# Designing a minibinder against MraZ

The target is the bacterial transcriptional regulator MraZ.

Target sequence: MALFQGGSTIAVDDKGRVIIPMRLRTSLGERFTMTRGFDGCVFVFTTERWNELAQKFEQGATFDPRKIKLQRFLFSAAAEVTTDNQGRVAIPQDLREWANIEPNSEVVIMGCANRVEIWAKHQFDKQMDEALSNGVELMQYASEIGI

Starting binder sequence: DKTEEEVAEELAEYRKRLLEIMEDPKNPHYELARLAKRIIAKMVRNYGNIYGADFLAKNVLRYIRKHQ

The predicted pose of the binder on its target:
Amino acid sequence: MALFQGGSTIAVDDKGRVIIPMRLRTSLGERFTMTRGFDGCVFVFTTERWNELAQKFEQGATFDPRKIKLQRFLFSAAAEVTTDNQGRVAIPQDLREWANIEPNSEVVIMGCANRVEIWAKHQFDKQMDEALSNGVELMQYASEIGI
Amino acid sequence: DKTEEEVAEELAEYRKRLLEIMEDPKNPHYELARLAKRIIAKMVRNYGNIYGADFLAKNVLRYIRKHQ
Repeated sequence: MALFQGGSTIAVDDKGRVIIPMRLRTSLGERFTMTRGFDGCVFVFTTERWNELAQKFEQGATFDPRKIKLQRFLFSAAAEVTTDNQGRVAIPQDLREWANIEPNSEVVIMGCANRVEIWAKHQFDKQMDEALSNGVELMQYASEIGI
Repeated sequence: DKTEEEVAEELAEYRKRLLEIMEDPKNPHYELARLAKRIIAKMVRNYGNIYGADFLAKNVLRYIRKHQ
């Protein structure tokens, strides 16, 4: 399984394309899946990880309301995308609208272990500031679970 | 794209800055810096995760600078 780590600030071009850092791109491959992420980001999965996720929704209770809502959230916006010769990928317009990603702006592209996330820079900074305003509590929790 | 060596050098500088914050136990960011330093050390030692450690250190130090 691919392991995604670290983050970089990347420019969005006038057509909504980004160059994925080579470190992350090597493990993502040329074709992969983008969808809505929690808190207004874009989730990026390898095809293998996306298929594993889809298989989990086939297991367990078919009509659990929480499962149905999550399934709709993730799958209705899912798009398979392909990088070009220069490593650029176009973020689908509906996902750019979801994540407030503007042409000619900046995003943070980061590894989140089993996935990559793409954030509008200003939204990432806001999320990080909020997390670190309670950073001692967050890091104490990390210790409690063995991190 | 930064090389692994450039990331490691950057991380070393960030870890030094965290230690400088910890030189004063009365610094309002002392405990955040202390816990971040510990987690960063575990990320590198236990998981070989220099990219994640670098990113965490950068964001912690950015936060501290903003809220001095």

All structures and binding changes here are computed predictions, not measurements.

## The target's chain ends and the adjoining helices

Q: Does changing binder isoleucine 39 to valine, lysine 42 to arginine and asparagine 49 to aspartate improve, impair or maintain binding?

A: Binding is predicted to improve, and this variant becomes the current lead. Arg42 hydrogen-bonds to the backbone of target Gly146 as well as Ile147, and binder Tyr47 also bonds to Gly146. Val39 stays against target Met139, while Asp49 touches target Gln5 without the former hydrogen bond. A better modelled hold on the target's tail may explain the gain, though no substitution is isolated.

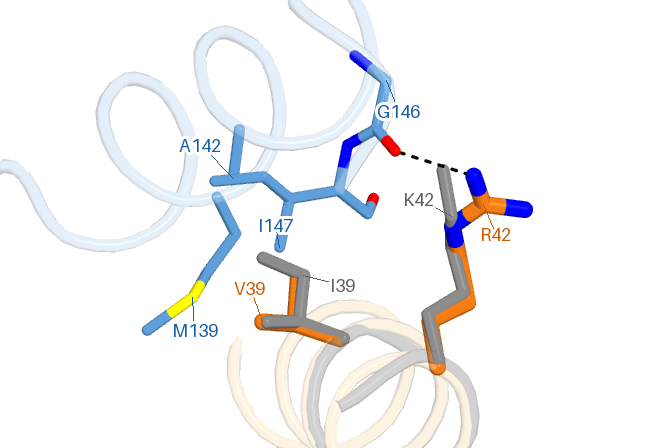
Lysine 42 to arginine and isoleucine 39 to valine (old side chains gray, new orange), with target Met139, Gly146 and Ile147 in blue. Here and below, any dashes link polar atoms that lie close in one sampled model; a bond that most other predictions lack is treated as absent in the text.

Q: Where does a binder with aspartate 49 to asparagine, tyrosine 51 to glutamate and lysine 58 to tryptophan stand against the current lead?

A: Far behind, with no reliable complex predicted. In the lead, Asp49 and Tyr51 touch target Gln5, Tyr51 also meets target Arg23, and Lys58 has no steady partner. Losing the aromatic ring is one plausible cause.

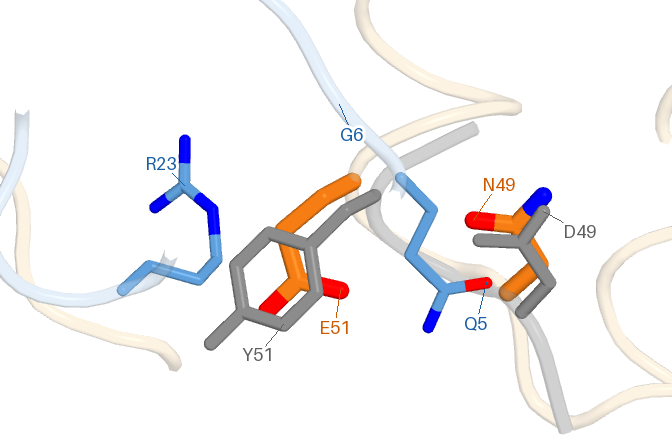
Tyrosine 51 to glutamate and aspartate 49 to asparagine, near target Gln5 and Arg23.

Q: Would arginine 38 to phenylalanine, leucine 56 to alanine and asparagine 59 to glutamate strengthen the binder's grip?

A: No, the predicted grip is far weaker, and the binder's placement becomes uncertain. Arg38 normally bonds to target Ser143, Leu56 meets target Met139, and Asn59 lies against target Phe124 and Met128. Shrinking the leucine and putting charge beside nonpolar residues could both hurt.

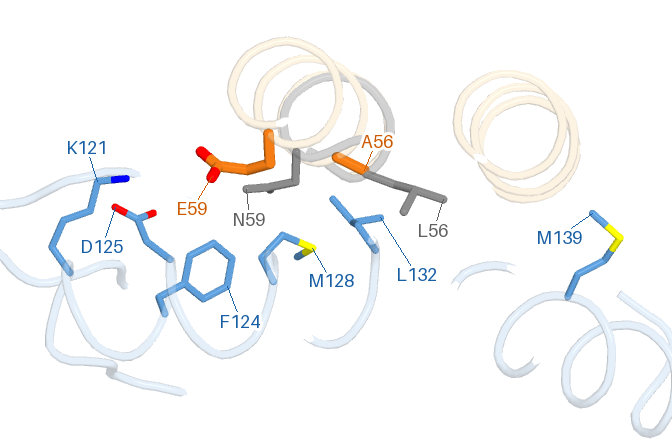
Asparagine 59 to glutamate and leucine 56 to alanine, near target Phe124, Met128 and Met139.

## Along the target's C-terminal helices

Q: Does changing binder lysine 66 to histidine improve, impair or maintain binding?

A: It is expected to maintain binding, and the lead is unchanged. The salt bridge to target Asp129 disappears, while binder Asp49 gains a hydrogen bond to target Gln5. The bridge may be dispensable, or its loss offset.

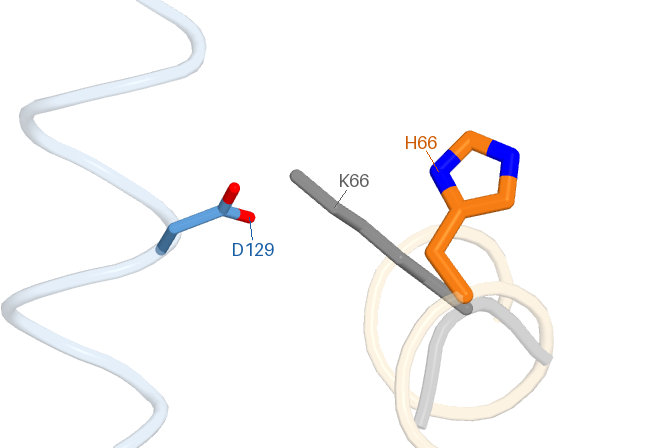
Lysine 66 to histidine, beside target Asp129.

Q: How does a binder with leucine 35, tyrosine 51 and leucine 56 all changed to tryptophan compare with the current lead?

A: It is predicted to fall far behind. Trp35 meets target Leu138, Met139 and Ala142, Trp51 retains target Arg23, and Trp56 shifts from target Met139 to Leu132. However, binder Leu32 and Ala36 both lose Met139, suggesting that the bulky rings disturb a close fit.

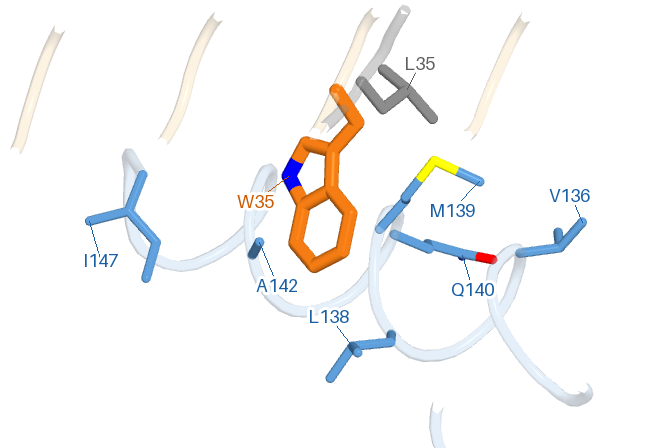
Leucine 35 to tryptophan, near target Val136, Leu138, Met139 and Ala142.

Q: Would arginine 38 to glutamate tighten the binder's hold?

A: Yes, predicted binding strengthens, and Glu38 is carried forward. It gives up the hydrogen bond to target Ser143 and has no steady contact itself. Binder Arg42 bonds to Ser143 in place of target Gly146, and binder Val39 gains target Ala142. Removing a neighboring positive charge may let Arg42 settle differently.

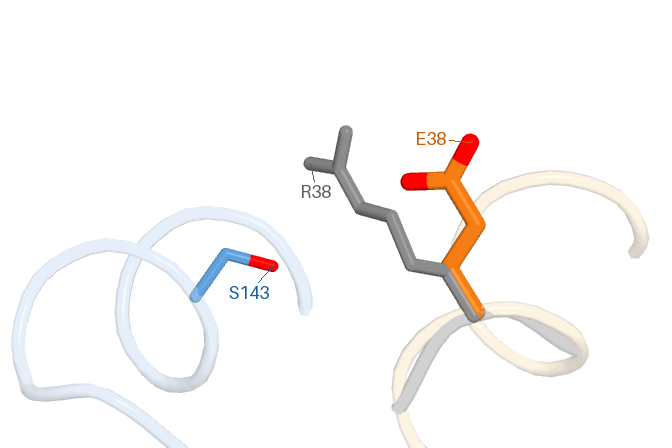
Arginine 38 to glutamate, beside target Ser143.

## The target's strand surface

Q: Does changing binder phenylalanine 55 to leucine improve, impair or maintain binding?

A: It is predicted to impair binding severely, leaving no dependable model of the complex. Phe55 covers target Gly6, Gly7, Val108, Met110 and Phe124. Glycines expose backbone that suits a flat ring, and the smaller, branched leucine probably cannot fill this site.

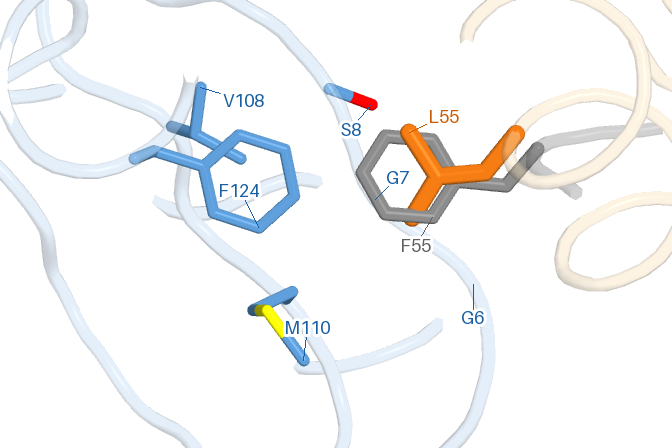
Phenylalanine 55 to leucine, among target Gly6, Gly7, Val108, Met110 and Phe124.

## The helical face and its margins

Q: Where does a binder with leucine 35 to isoleucine, methionine 43 to tryptophan and leucine 56 to methionine stand?

A: Behind the current lead in predicted binding. Ile35 adds target Gln140, Met56 engages target Met139 more fully, and position 43 still only grazes target Ile147. Binder Val39 loses target Ala142, but these mixed changes do not clearly explain the decline.

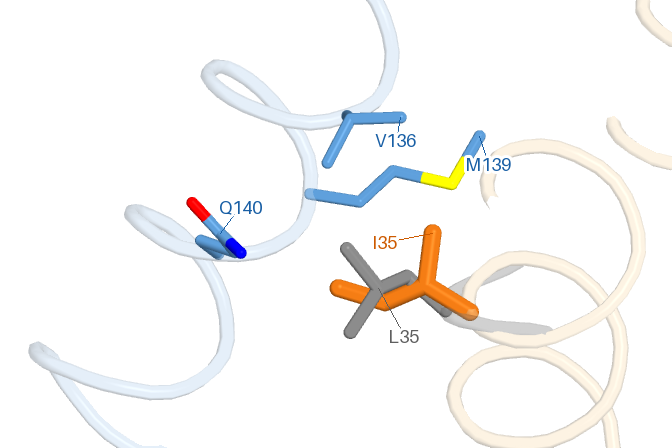
Leucine 35 to isoleucine, near target Val136, Met139 and Gln140.

Q: Would tyrosine 47 to histidine, lysine 58 to glutamate and arginine 62 to lysine strengthen the binder's grip?

A: Yes, modelled binding improves, and all three join the lead. The contacts do not show why: His47 loses the bond to target Gly146, Glu58 has no steady partner, and Lys62 keeps the salt bridge to target Asp125 while sitting near the like-charged target Lys121. Glu58 might ease that concentration of positive charge.

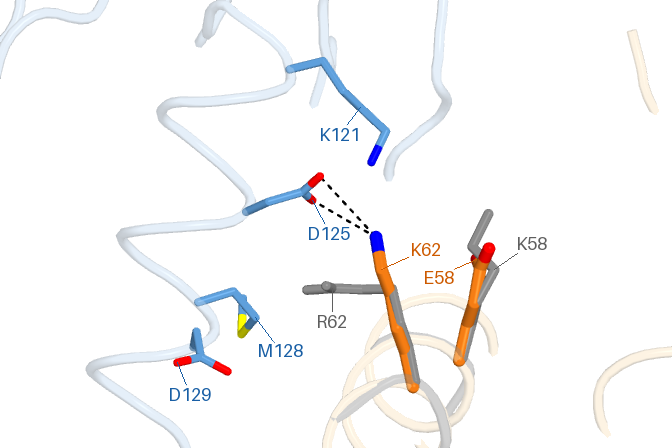
Arginine 62 to lysine and lysine 58 to glutamate, near target Lys121 and Asp125.

Q: What happens to binding when binder leucine 32 changes to phenylalanine, valine 39 to isoleucine and phenylalanine 55 to lysine?

A: Computed binding is much impaired, and no convincing complex emerges. Leu32 and Val39, which lie along the target helix from Gly135 to Ala142, both grow. Charged Lys55 in the ring's nonpolar site is the stronger suspect, since even leucine is poorly tolerated there.

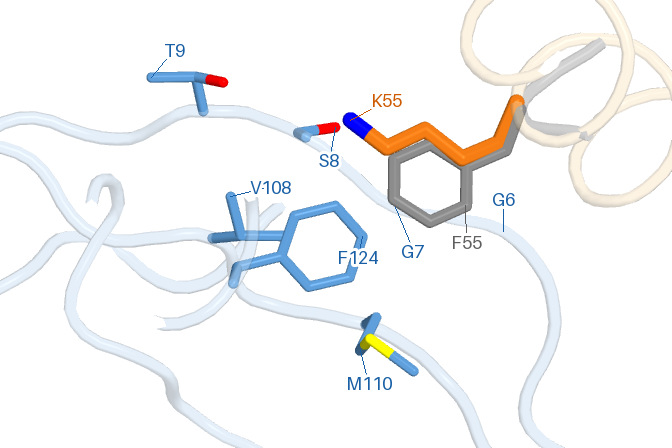
Phenylalanine 55 to lysine, laid onto the lead's pose near target Val108, Met110 and Phe124.

## The binder's first helix

Q: Where does changing binder leucine 11 to valine place the design?

A: About level in predicted binding, so the current lead keeps Leu11. Neither side chain makes steady contact with the target, which probably explains the indifference.

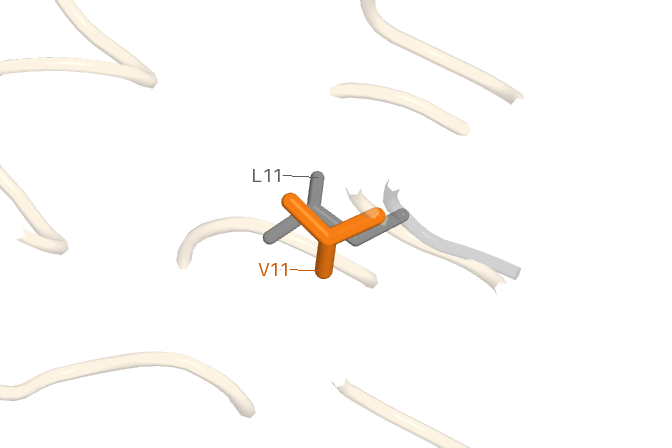
Leucine 11 to valine, with no target residue close enough to draw.

## The binder's second and third helices

Q: Would leucine 32 to tyrosine, alanine 36 to tyrosine and tyrosine 51 to glutamate help the binder hold on?

A: No, the computed grip is far weaker, with no trustworthy binding arrangement. Leu32 and Ala36 face target Gly135 and Met139, where two rings may not fit. Glu51 also removes the ring lying against target Gln5 and Arg23, so the blame cannot be divided.

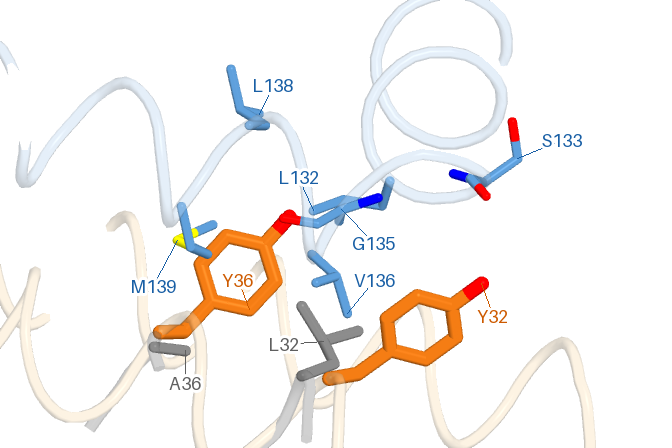
Leucine 32 and alanine 36 to tyrosine, laid onto the lead's pose near target Gly135 and Met139.

Q: Does changing binder glycine 52 to glutamine, phenylalanine 55 to serine and tyrosine 63 to leucine improve, impair or maintain binding?

A: It is expected to impair binding greatly, and the binder cannot be placed reliably. Losing Phe55 could suffice. In addition, Gln52 adds bulk where glycine skims target Gln5 and Gly6, and Leu63 replaces a ring spanning target Asp129, Leu132 and Ser133.

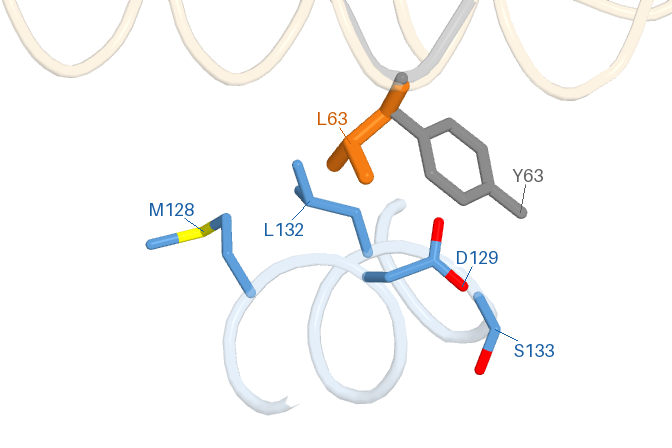
Tyrosine 63 to leucine, laid onto the lead's pose near target Asp129, Leu132 and Ser133.

Q: How does a binder with valine 39 to isoleucine, aspartate 49 to asparagine and lysine 62 to arginine compare with the current lead?

A: It is predicted to trail. These three reversions keep the same target partners, but binder Ala36 loses target Met139. The larger Ile39 may hold the helices apart, though its effect is not separated from the others.

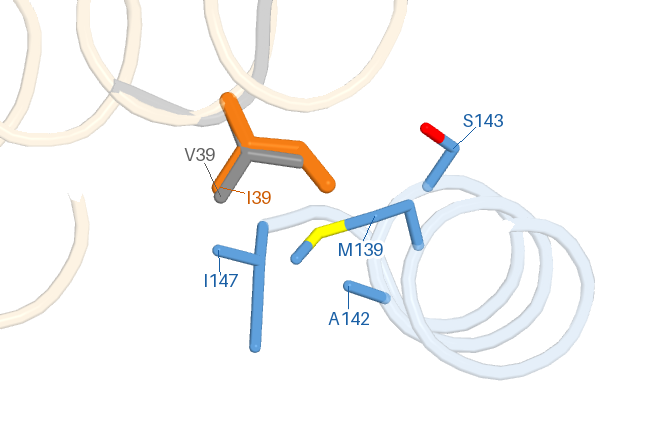
Valine 39 to isoleucine, near target Met139 and Ala142.

Q: Would leucine 35 to methionine, aspartate 49 to serine and asparagine 59 to methionine strengthen the binder's grip?

A: No, the expected grip weakens. Met35 trades target Val136 for Gln140, Ser49 scarcely reaches target Gln5, and Met59 keeps target Phe124 and Met128. Binder Glu31 and Val60 lose target Val136 and Leu132 respectively, suggesting a looser fit overall.

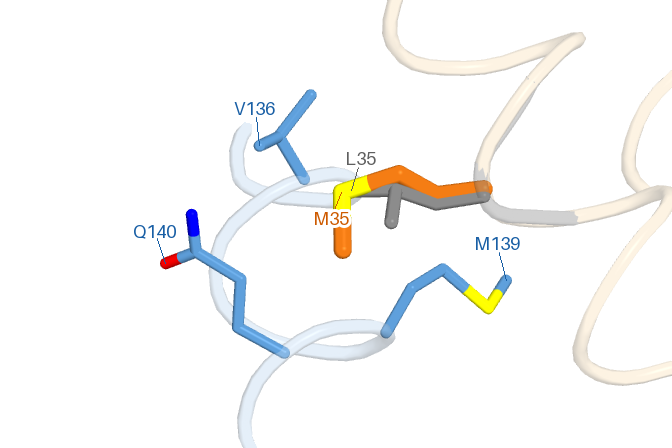
Leucine 35 to methionine, near target Val136, Met139 and Gln140.

Q: Does changing only binder phenylalanine 55 to serine improve, impair or maintain binding?

A: Modelled binding is severely impaired, with no credible complex. Small, polar serine presumably leaves target Val108, Met110 and Phe124 uncovered. This alone could account for the earlier variant containing Ser55, so the effects of Gln52 and Leu63 remain unknown.

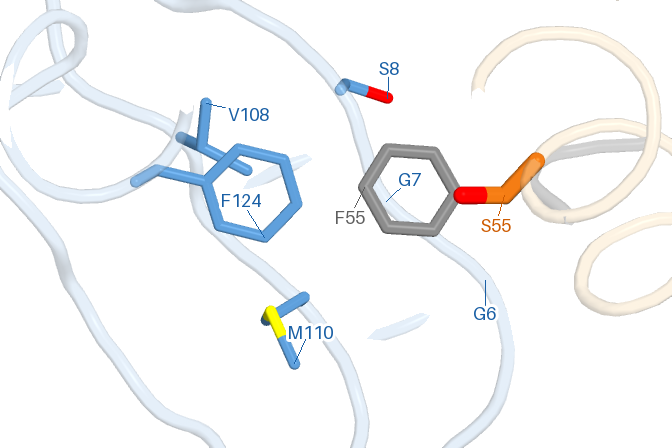
Phenylalanine 55 to serine, laid onto the lead's pose near target Val108, Met110 and Phe124.

Q: Where does a binder with leucine 35 to histidine, alanine 36 to phenylalanine and methionine 43 to tryptophan stand?

A: Far behind the current lead in computed binding. His35 keeps its partners and Phe36 adds target Leu132 and Gly135, but Trp43 has no steady contact. Binder Glu31, Val39 and Arg42 lose their packing against target Val136, Ala142 and Ile147 respectively. Added bulk may wedge the helix away.

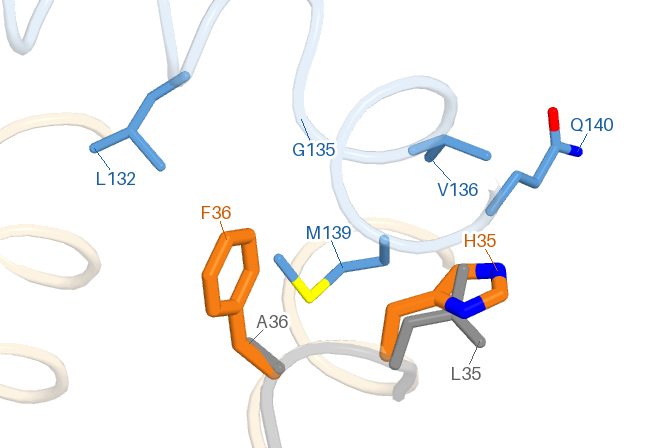
Leucine 35 to histidine and alanine 36 to phenylalanine, near target Leu132, Gly135, Val136 and Met139.

Q: Would leucine 32 to glutamate, aspartate 49 to lysine and asparagine 59 to alanine tighten the binder's hold?

A: No, predicted binding is far weaker, and its geometry uncertain. The substitutions put charge against target Gly135, reverse the charge beside target Gln5, and shorten a side chain touching target Phe124 and Met128. Any could contribute.

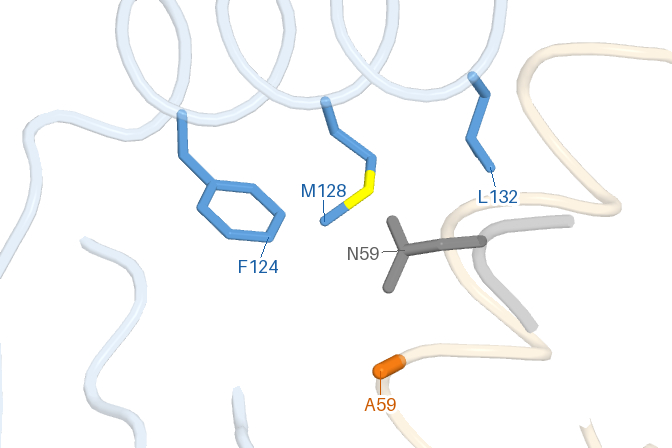
Asparagine 59 to alanine, laid onto the lead's pose near target Phe124 and Met128.

## The whole interface

The best design carries Glu38, Val39, Arg42, His47, Asp49, Glu58 and Lys62. It has a confidently modelled interface and is predicted to bind far better than the start.

Final sequence: DKTEEEVAEELAEYRKRLLEIMEDPKNPHYELARLAKEVIARMVRNHGDIYGADFLAENVLKYIRKHQ

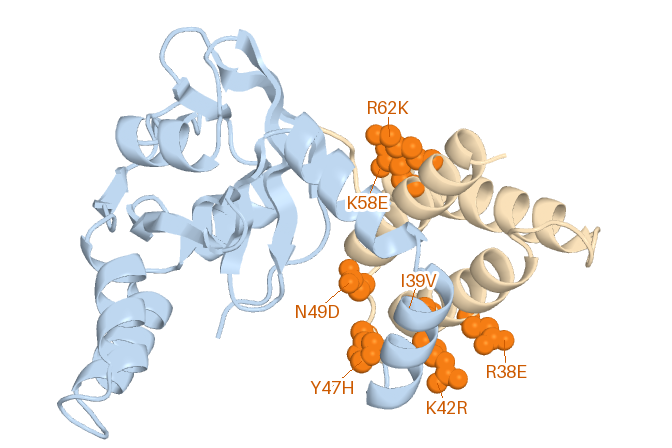
The final complex, with the target pale blue, the binder pale orange and the substituted side chains as orange spheres.

The predictions most clearly favor phenylalanine at binder position 55, covering target Gly6, Gly7, Val108, Met110 and Phe124. Around it, they support keeping binder Tyr51 and Asn59, though only through combined substitutions.

Against the target's Met139 helix, they favor small or medium nonpolar side chains: binder Leu32, Leu35, Ala36, Val39 and Leu56. Every variant placing large rings here fares far worse, even when those rings make new contacts.

At the edges, the favored binder has glutamate at 38, Arg42 by the target's tail, Asp49 beside target Gln5, and Lys62 paired with target Asp125, while the Lys66 salt bridge appears optional. The changes to avoid are replacing Phe55, crowding the helical contact and, more tentatively, putting charge against nonpolar surface.